The target is the bacterial small ribosomal subunit protein bS18.

Target sequence: MEEKSNRSARDFRRGRPRRSRRKVCIFCAEHVDHVDYKDLNRLSKLISENGKILPRRMTGTCAGHQRHVTTAIKRARQVALLPYTDA

Starting minibinder sequence: SAQAGLSPAERERFMRMSDMMLDRLGRMLERIERMQNRLRDLGDTDRNDRMIDALERMDDRVLEMQNETLDQ

Predicted complex (target, then binder):
């Protein structure tokens, strides 16, 4: 009991609120199987002002759709619909 | 940009390599999510919550790798 675990109780207290804060994936809610790289209004909400993809815990995007989001952003950058972060 | 001097064939090869990396990273995210879901199904124990939190940190690191791949 006294050995270790100073992180085990304190850090995990925050896990309870995350269950109520877990967002529904907007793509799942709309029954969309892929992410449209031309839908800039939606894509812009999934990236920061620097153009970096936001974490799933912030957007609620499920892992399957997150995979498609990264591909869509790459394609949008390639065709100049979205800017590159460094260029 | 870094791609400005590349031929069309070289750009396609670069984009294919990036696609392969993003696909691998996306499969890692799916495995992480499945493990978290299994832990949630087992019940709200202190051990399961710790494992879920560790998996969330791994998820964030995979997201960082996705951004690094896209930023090249």
């Amino acid at each position: 009991m006294e050995e270790k675990s100073n992180r085990s109780a304190r850090d995990f207290r925050r896990g309870r609120p995350r269950r109520s804060r877990r967002k529904v994936c907007i793509f799942c809610a709309e029954h969309v199987d892929h992410v449209d790289y031309k839908d800039l209004n939606r894509l812009s909400k999934l990236i920061s002002e620097n153009g970096k993809i936001l974490p799933r815990r912030m957007t609620g995007t499920c892992a399957g759709h997150q995979r498609h989001v990264t591909t869509a952003i790459k394609r949008a950058r390639q065709v100049a619909l979205l800017p590159y972060t460094d260029a | 940009s870094a791609q400005a001097g590349l031929s069309p064939a070289e750009r396609e090869r670069f984009m294919r390599m990036s696609d392969m990396m993003l696909d691998r990273l996306g499969r890692m995210l799916e495995r992480i999510e499945r493990m978290q879901n299994r832990l949630r199904d087992l019940g709200d124990t202190d051990r399961n919550d710790r494992m879920i939190d560790a998996l969330e940190r791994m998820d964030d690191r995979v997201l960082e790798m996705q951004n690094e791949t896209l930023d090249q």

All structures and binding outcomes described here are computed predictions, not measurements.

## Round 1: E33Y

Does the binder hold the target more tightly with E33Y, in its first helix?

Prediction: No, binding is far weaker, and the starting design remains the baseline.

The binder's E33 forms a salt bridge with target R56, rests against A63 and hydrogen-bonds to that alanine's backbone. With tyrosine, the binder cannot be placed reliably on the target. A bulky, neutral ring probably cannot do the carboxylate's jobs.

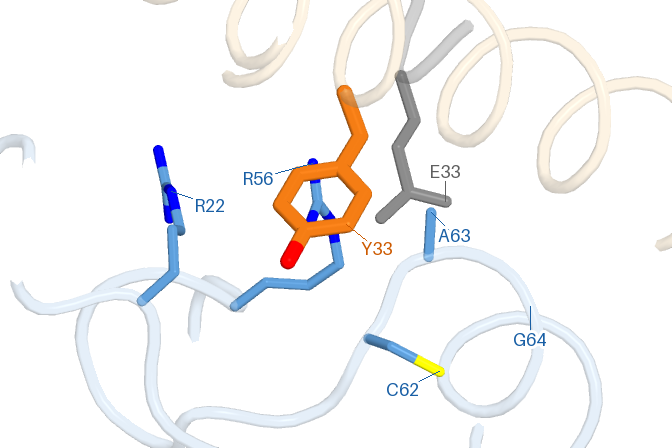
E33Y near target R56, C62 and A63, with the old side chain in gray, the new one in orange and target residues in blue. Only one of the repeated predictions is pictured each time, with dashes for its possible hydrogen bonds; the text goes by what most predictions agree on, which may be fewer bonds.

## Round 2: M15D

If we built M15D, another first-helix variant, would it beat the baseline?

Prediction: Most likely, yes. It becomes the new baseline.

Methionine lies against target K74 and Q78. Aspartate gives up that packing but keeps a backbone hydrogen bond with K74, while the binder's second helix loses some contact with target L54 and R57. These contacts do not explain the gain, though a negative charge plausibly suits the neighboring lysine.

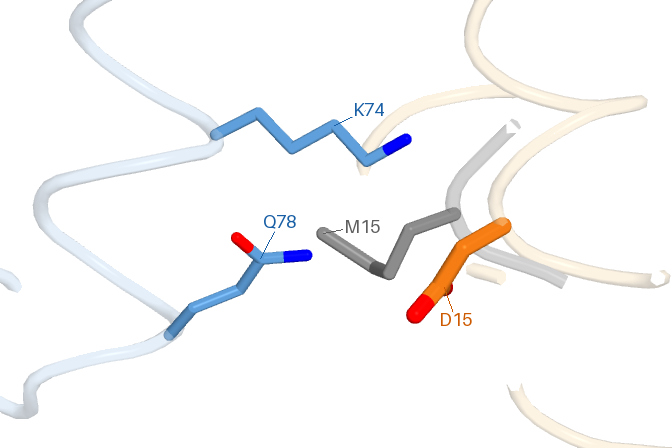
M15D beside target K74 and Q78.

## Round 3: E30R

A quick check on E30R: gain, loss or wash?

Prediction: A large loss, so E30 stays.

This first-helix glutamate touches target A63 and pairs with R67. The arginine variant yields no dependable model of the complex. The likely cause is charge reversal, which turns attraction to the target's R67 into repulsion.

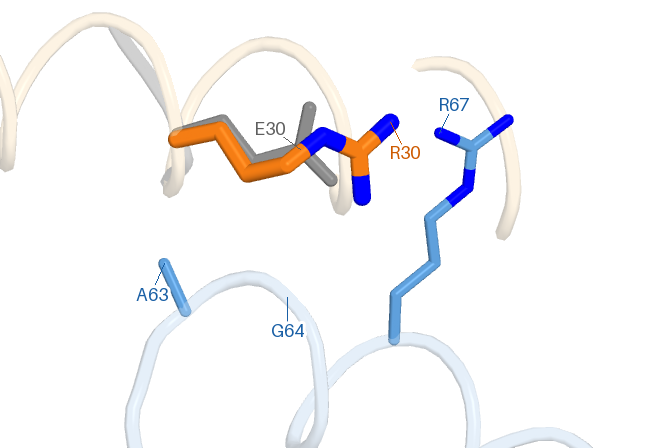
E30R laid onto the earlier design's pose, with target A63, G64 and R67.

## Round 4: L63N

Now consider the second helix: does L63N make a better binder than the baseline?

Prediction: Yes, it is the better binder, and N63 is carried forward with D15.

Leucine sits against target I53 and P55. Asparagine still meets P55 and adds hydrogen bonds to the backbone of I53 and L54, suggesting that this target loop rewards a polar partner for its main chain. Elsewhere, binder D60 regains its packing against target R57, while binder D44 loses a salt bridge to R19 and binder L70 a backbone hydrogen bond with R77.

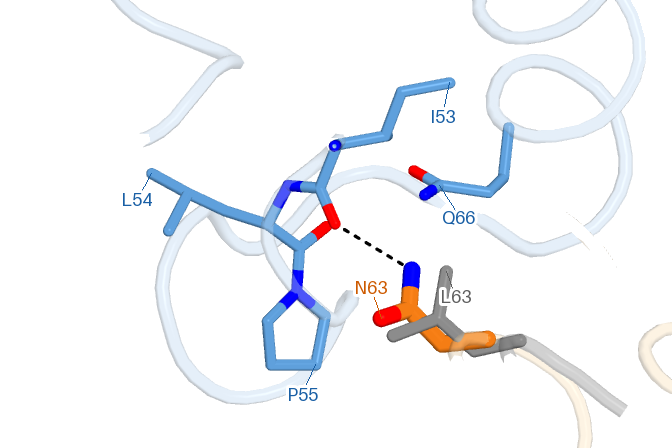
L63N with target I53, L54, P55 and Q66.

## Round 5: R27M

How does the R27M variant bind compared with the baseline?

Prediction: It binds about as well, and the baseline is unchanged.

In the binder's first helix, R27 sits close to the target's R67, another positive charge. Methionine removes that pairing but only grazes R67. Apparently the repulsion costs little, and the replacement offers little of its own.

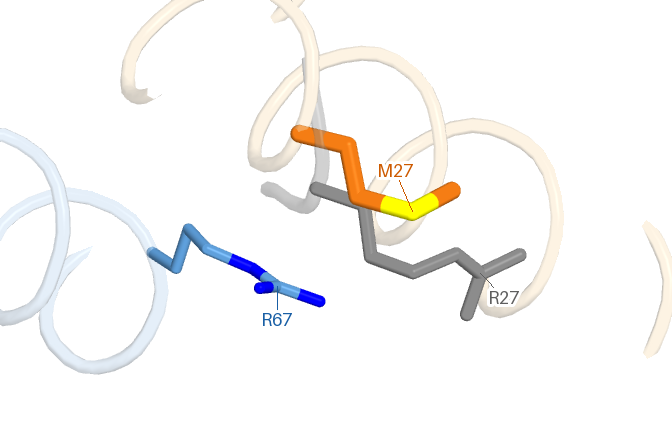
R27M next to target R67.

## Round 6: R27M, R40D and Q66I

Do R27M, R40D and Q66I together tighten binding?

Prediction: Yes, binding is tighter, and all three substitutions enter the baseline.

The binder's R40, in the first helix, has no steady partner, whereas D40 forms a salt bridge with target R21. In the second helix, I66 leans on target T70 as glutamine does, but with a nonpolar surface. M27 again just brushes target R67.

Other binder residues adjust: L22 meets target T70, E33 settles against R56, N63 hydrogen-bonds to target Q66, and D15 loses its backbone bond with K74. R27M alone is neutral, but the other two are not tested singly, so the credit belongs to the set.

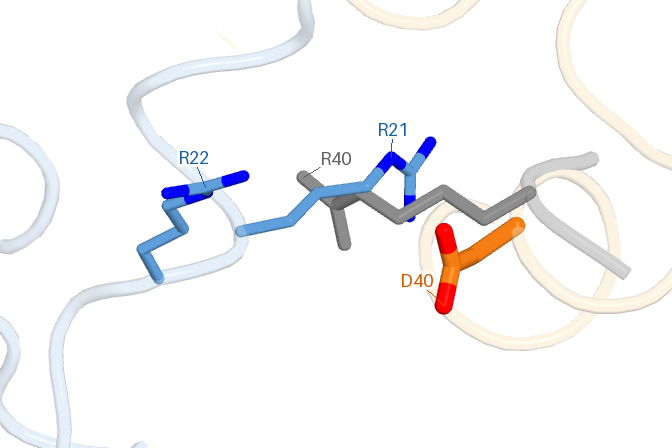
R40D with target R21 and R22.

## Round 7: E33F

Suppose we made E33F: would it outdo the baseline?

Prediction: Probably not; it would fall short.

Phenylalanine lies against target R56, C62 and A63, so a ring can find room here. It cannot, however, reproduce glutamate's salt bridge with R56 or its hydrogen bond to the A63 backbone. Packing seems a poor exchange for those polar interactions.

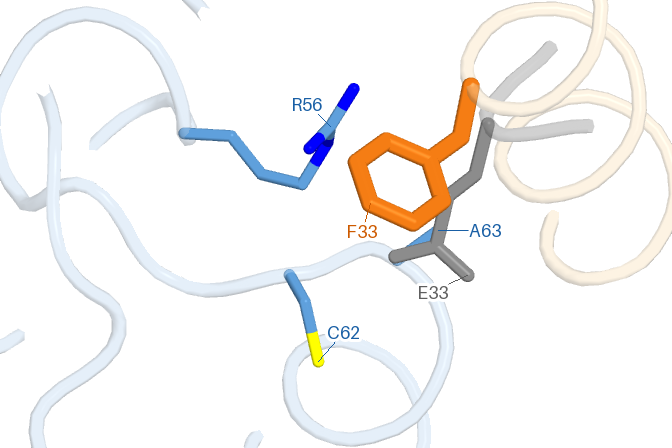
E33F among target R56, C62 and A63.

## Round 8: L22R, D23H and D60A

Take L22R, D23H and D60A at once: gain, loss or wash?

Prediction: A loss, and a large one.

In the first helix, L22 rests on target T70, while R22 lies against the like-charged K74. Binder D23 has a salt bridge and a backbone hydrogen bond with target R67, which histidine scarcely reaches. In the second helix, A60 gives up aspartate's salt bridge and packing with target R57, although binder E56 picks up that arginine. Each substitution looks electrostatically unfavorable, but their shares cannot be separated.

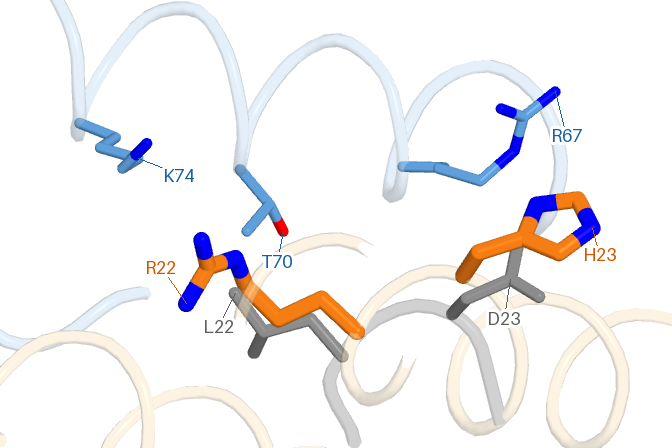
L22R and D23H with target R67, T70 and K74.

## Round 9: D49E

What do you expect of D49E: is it a better binder than the baseline?

Prediction: No, the two are on par, and D49 is retained.

From the second helix, aspartate only skims target R16 and R18. The longer glutamate reaches far enough to lie against R18, though without a salt bridge. Binder Q36 gains a hydrogen bond to target R56 as E33 loses packing there. With the charge unchanged, these small shifts seem to amount to little.

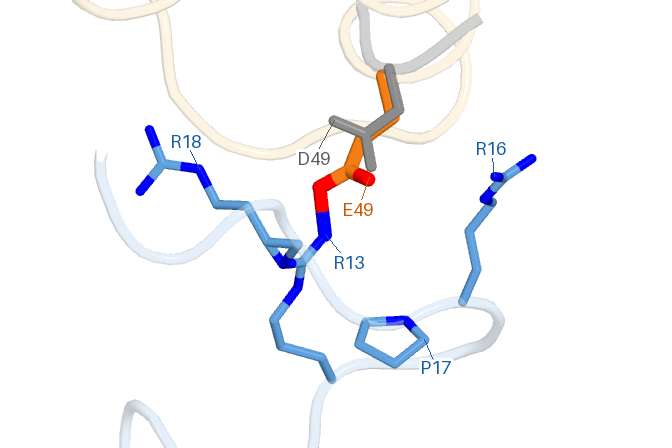
D49E near target R13, R16, P17 and R18.

## Round 10: D15L, D23M and D60P

How does a variant carrying D15L, D23M and D60P compare with the baseline?

Prediction: It binds much more weakly.

In the current baseline, binder D15 pairs with target K74 and hydrogen-bonds to Q78, while D23 pairs with target R67 and D60 with target R57. Once all three acids are gone, no trustworthy binding arrangement emerges. Lost charge attraction is a likely cause, and proline may also distort the second helix, but no single substitution can be blamed.

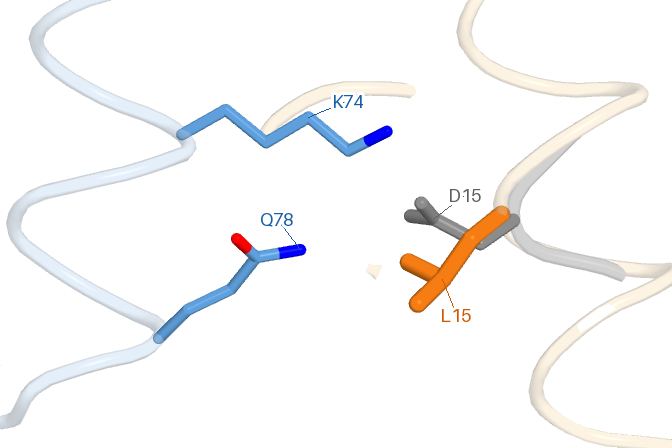
D15L superimposed on the earlier design's pose, beside target K74 and Q78.

## Round 11: D40R, R47E and D49N

Is binding tighter with D40R, R47E and D49N?

Prediction: No, it is essentially unchanged, and the baseline stands.

Restoring arginine at binder position 40 trades the salt bridge with target R21 for contact with the like-charged R22. In the second helix, position 47 has no lasting target contact either way, and N49 loses aspartate's faint touch on target R16 and R18. The contacts alone would suggest a loss. Perhaps the R21 bridge is dispensable, or perhaps R47E offsets some of the added positive charge.

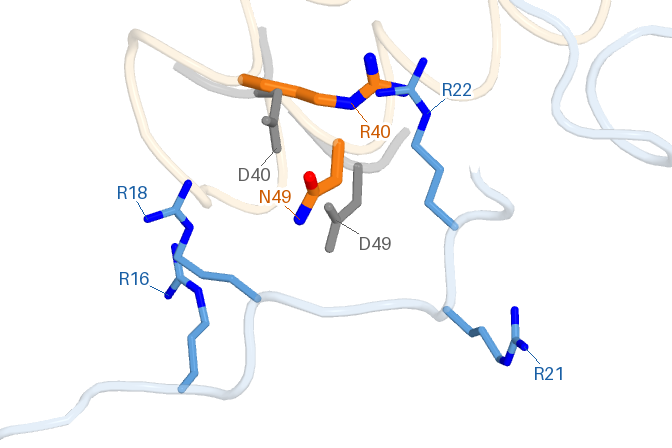
D40R and D49N with target R16, R18, R21 and R22.

## Round 12: E33K

Would E33K, if built, beat the baseline at binding the target?

Prediction: Probably not; it would fall far short.

Glutamate engages both target R56 and the A63 backbone, whereas lysine makes only glancing contact with A63. The nearby salt bridge from binder E30 to target R67 also disappears. Tyrosine, phenylalanine and lysine all fare worse here, which points to a need for the carboxylate itself.

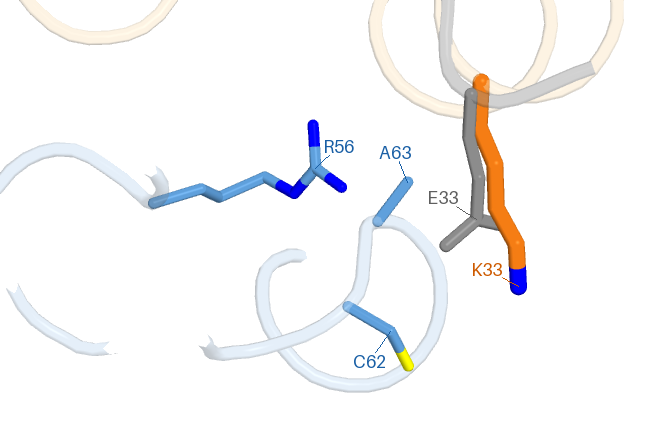
E33K beside target R56, C62 and A63.

## Round 13: L29F, D40R and N63D

What is your call on L29F, D40R and N63D: gain, loss or wash?

Prediction: A large loss.

In the first helix, F29 keeps leucine's contacts with target R56 and Q66 and adds A63, while R40 again leaves target R21 for R22. Binder D63 still touches P55, but exchanges asparagine's hydrogen bonds to the target's I53 backbone and Q66 for one to the R56 backbone. The whole binder shifts, and its E30, E33 and D60 lose packing against target arginines.

Unlike asparagine, a charged aspartate side chain cannot donate a hydrogen bond. That may matter here, though N63D is not tested alone.

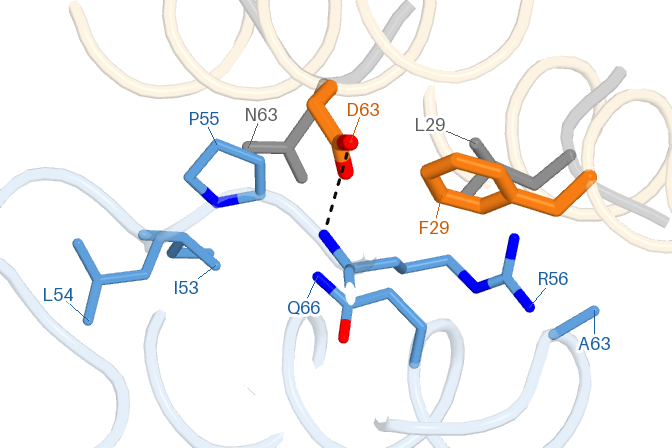
N63D and L29F with target I53, P55, R56, A63 and Q66.

## Round 14: N63F

Staying at position 63, is the N63F version a better binder than the baseline?

Prediction: No, it is a poorer binder.

Phenylalanine spreads across target I53, L54, P55, R56 and Q66, but forfeits the hydrogen bonds to the I53 backbone and Q66. Binder I66 also loses touch with target T70. Since asparagine outranks both leucine and phenylalanine, well-placed hydrogen bonds appear to count for more here than nonpolar coverage.

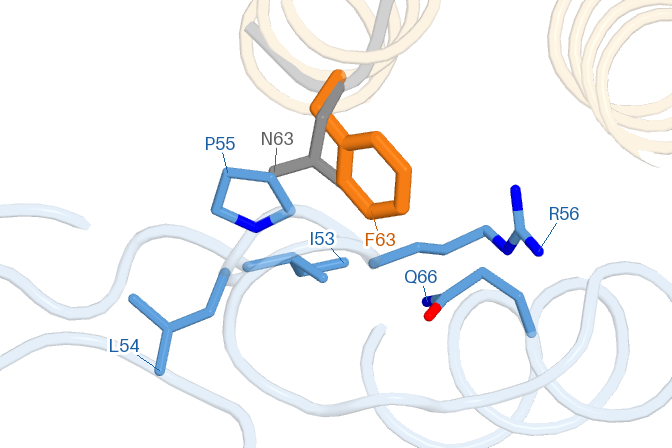
N63F alongside target I53, L54, P55, R56 and Q66.

## Round 15: N67V

One turn farther along the second helix, how does N67V bind relative to the baseline?

Prediction: It binds far more weakly.

Asparagine fits against target K52 and I53 and hydrogen-bonds to the I53 backbone. Valine keeps only the K52 contact. Binder D71 also loses its salt bridge to K52, and E33 its packing on target R56, although L70 gains a backbone hydrogen bond with target R77. The target loop seems to favor an amide here too, and valine's branched, nonpolar side chain cannot bond to it.

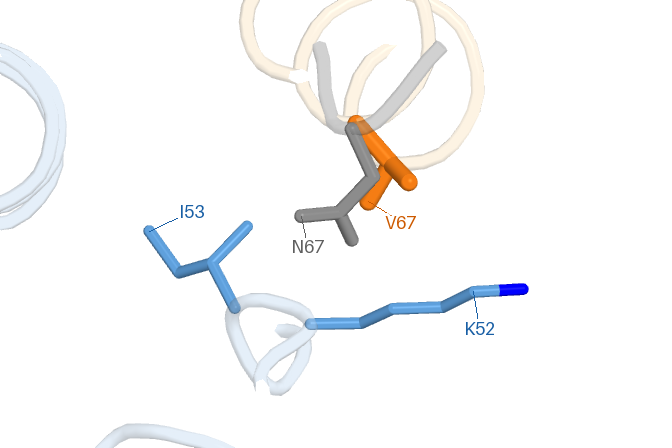
N67V with target K52 and I53.

## Round 16: D40Y

Does D40Y give the binder a tighter hold than the baseline has?

Prediction: No, binding is much weaker.

Tyrosine replaces the salt bridge to target R21 with packing against R19 and S20. Farther away, binder E30 and E33 lose packing on their arginine partners, and N63 loses its hydrogen bond to the target's I53 backbone. Arginine also lacks the R21 bridge yet is tolerated in round 11, so the ring may do its harm by unsettling the wider interface.

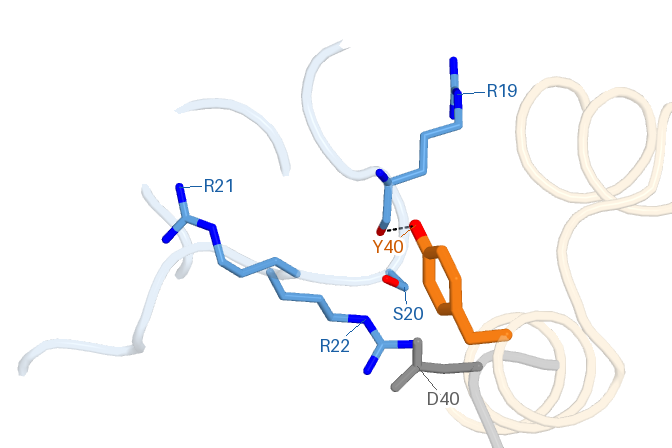
D40Y near target R19, S20, R21 and R22.

## Round 17: L70E

If we made L70E, near the end of the second helix, would it surpass the baseline?

Prediction: Probably not; it would bind less well.

Leucine nestles among target I53, T70 and K74. Glutamate keeps the K74 contact and gains a salt bridge with R77, but leaves I53 and T70. Binder D71 loses its bridge to target K52, and binder D60 and I66 lose packing. Even on this basic surface, the spot appears better served by a hydrophobic side chain.

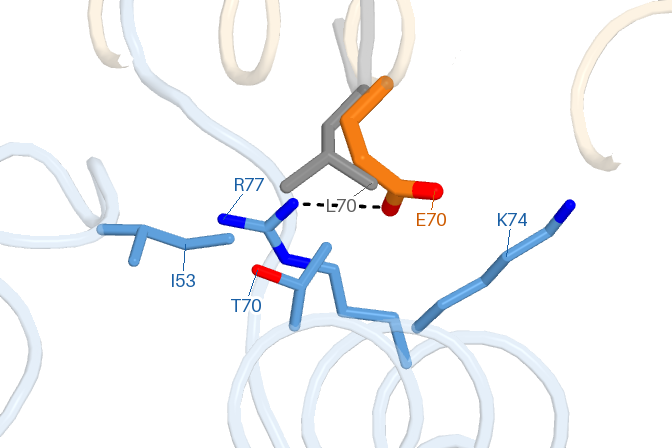
L70E with target I53, T70, K74 and R77.

## What does bS18 want from a binder?

The best design overall is the baseline from round 6, carrying M15D, R27M, R40D, L63N and Q66I. It is predicted to bind far better than the start, and its interface is modelled with confidence.

Final sequence: SAQAGLSPAERERFDRMSDMMLDRLGMMLERIERMQNRLDDLGDTDRNDRMIDALERMDDRVNEMINETLDQ

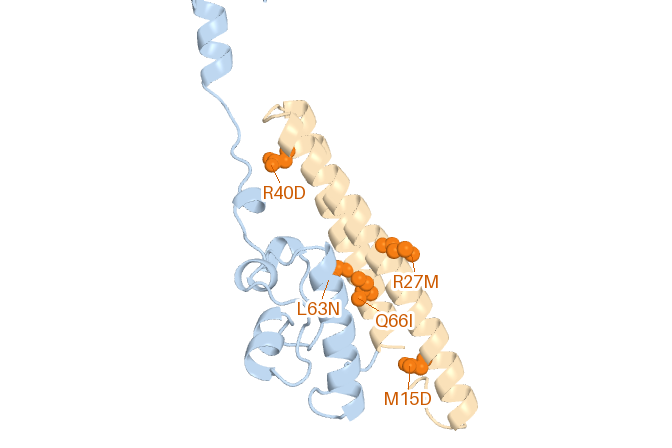
The whole final complex, with the target in pale blue, the binder in pale orange and side chains that differ from the start as orange spheres.

The predictions favor an acidic binder face matched to the target's arginines and lysines. Single substitutions give the clearest support for binder E33 at target R56 and the A63 backbone, E30 at R67, and D15 near K74. Binder D19, D23, D59, D60 and D71 extend the salt bridges, though none is tested alone. D40 pairs with target R21, but that bridge may be optional.

Along the target loop from K52 to P55, the predictions favor small amides, with binder N63 and N67 hydrogen-bonding to the backbone. Around target I53 and T70 they favor hydrophobic packing from binder L70, with L22 and I66 also resting on T70.

The substitutions to avoid, by these predictions, are positive charges at binder positions 30 and 33, aromatic rings at 33, 40 and 63, valine at 67, glutamate at 70, and the removal of several salt-bridging acids at once.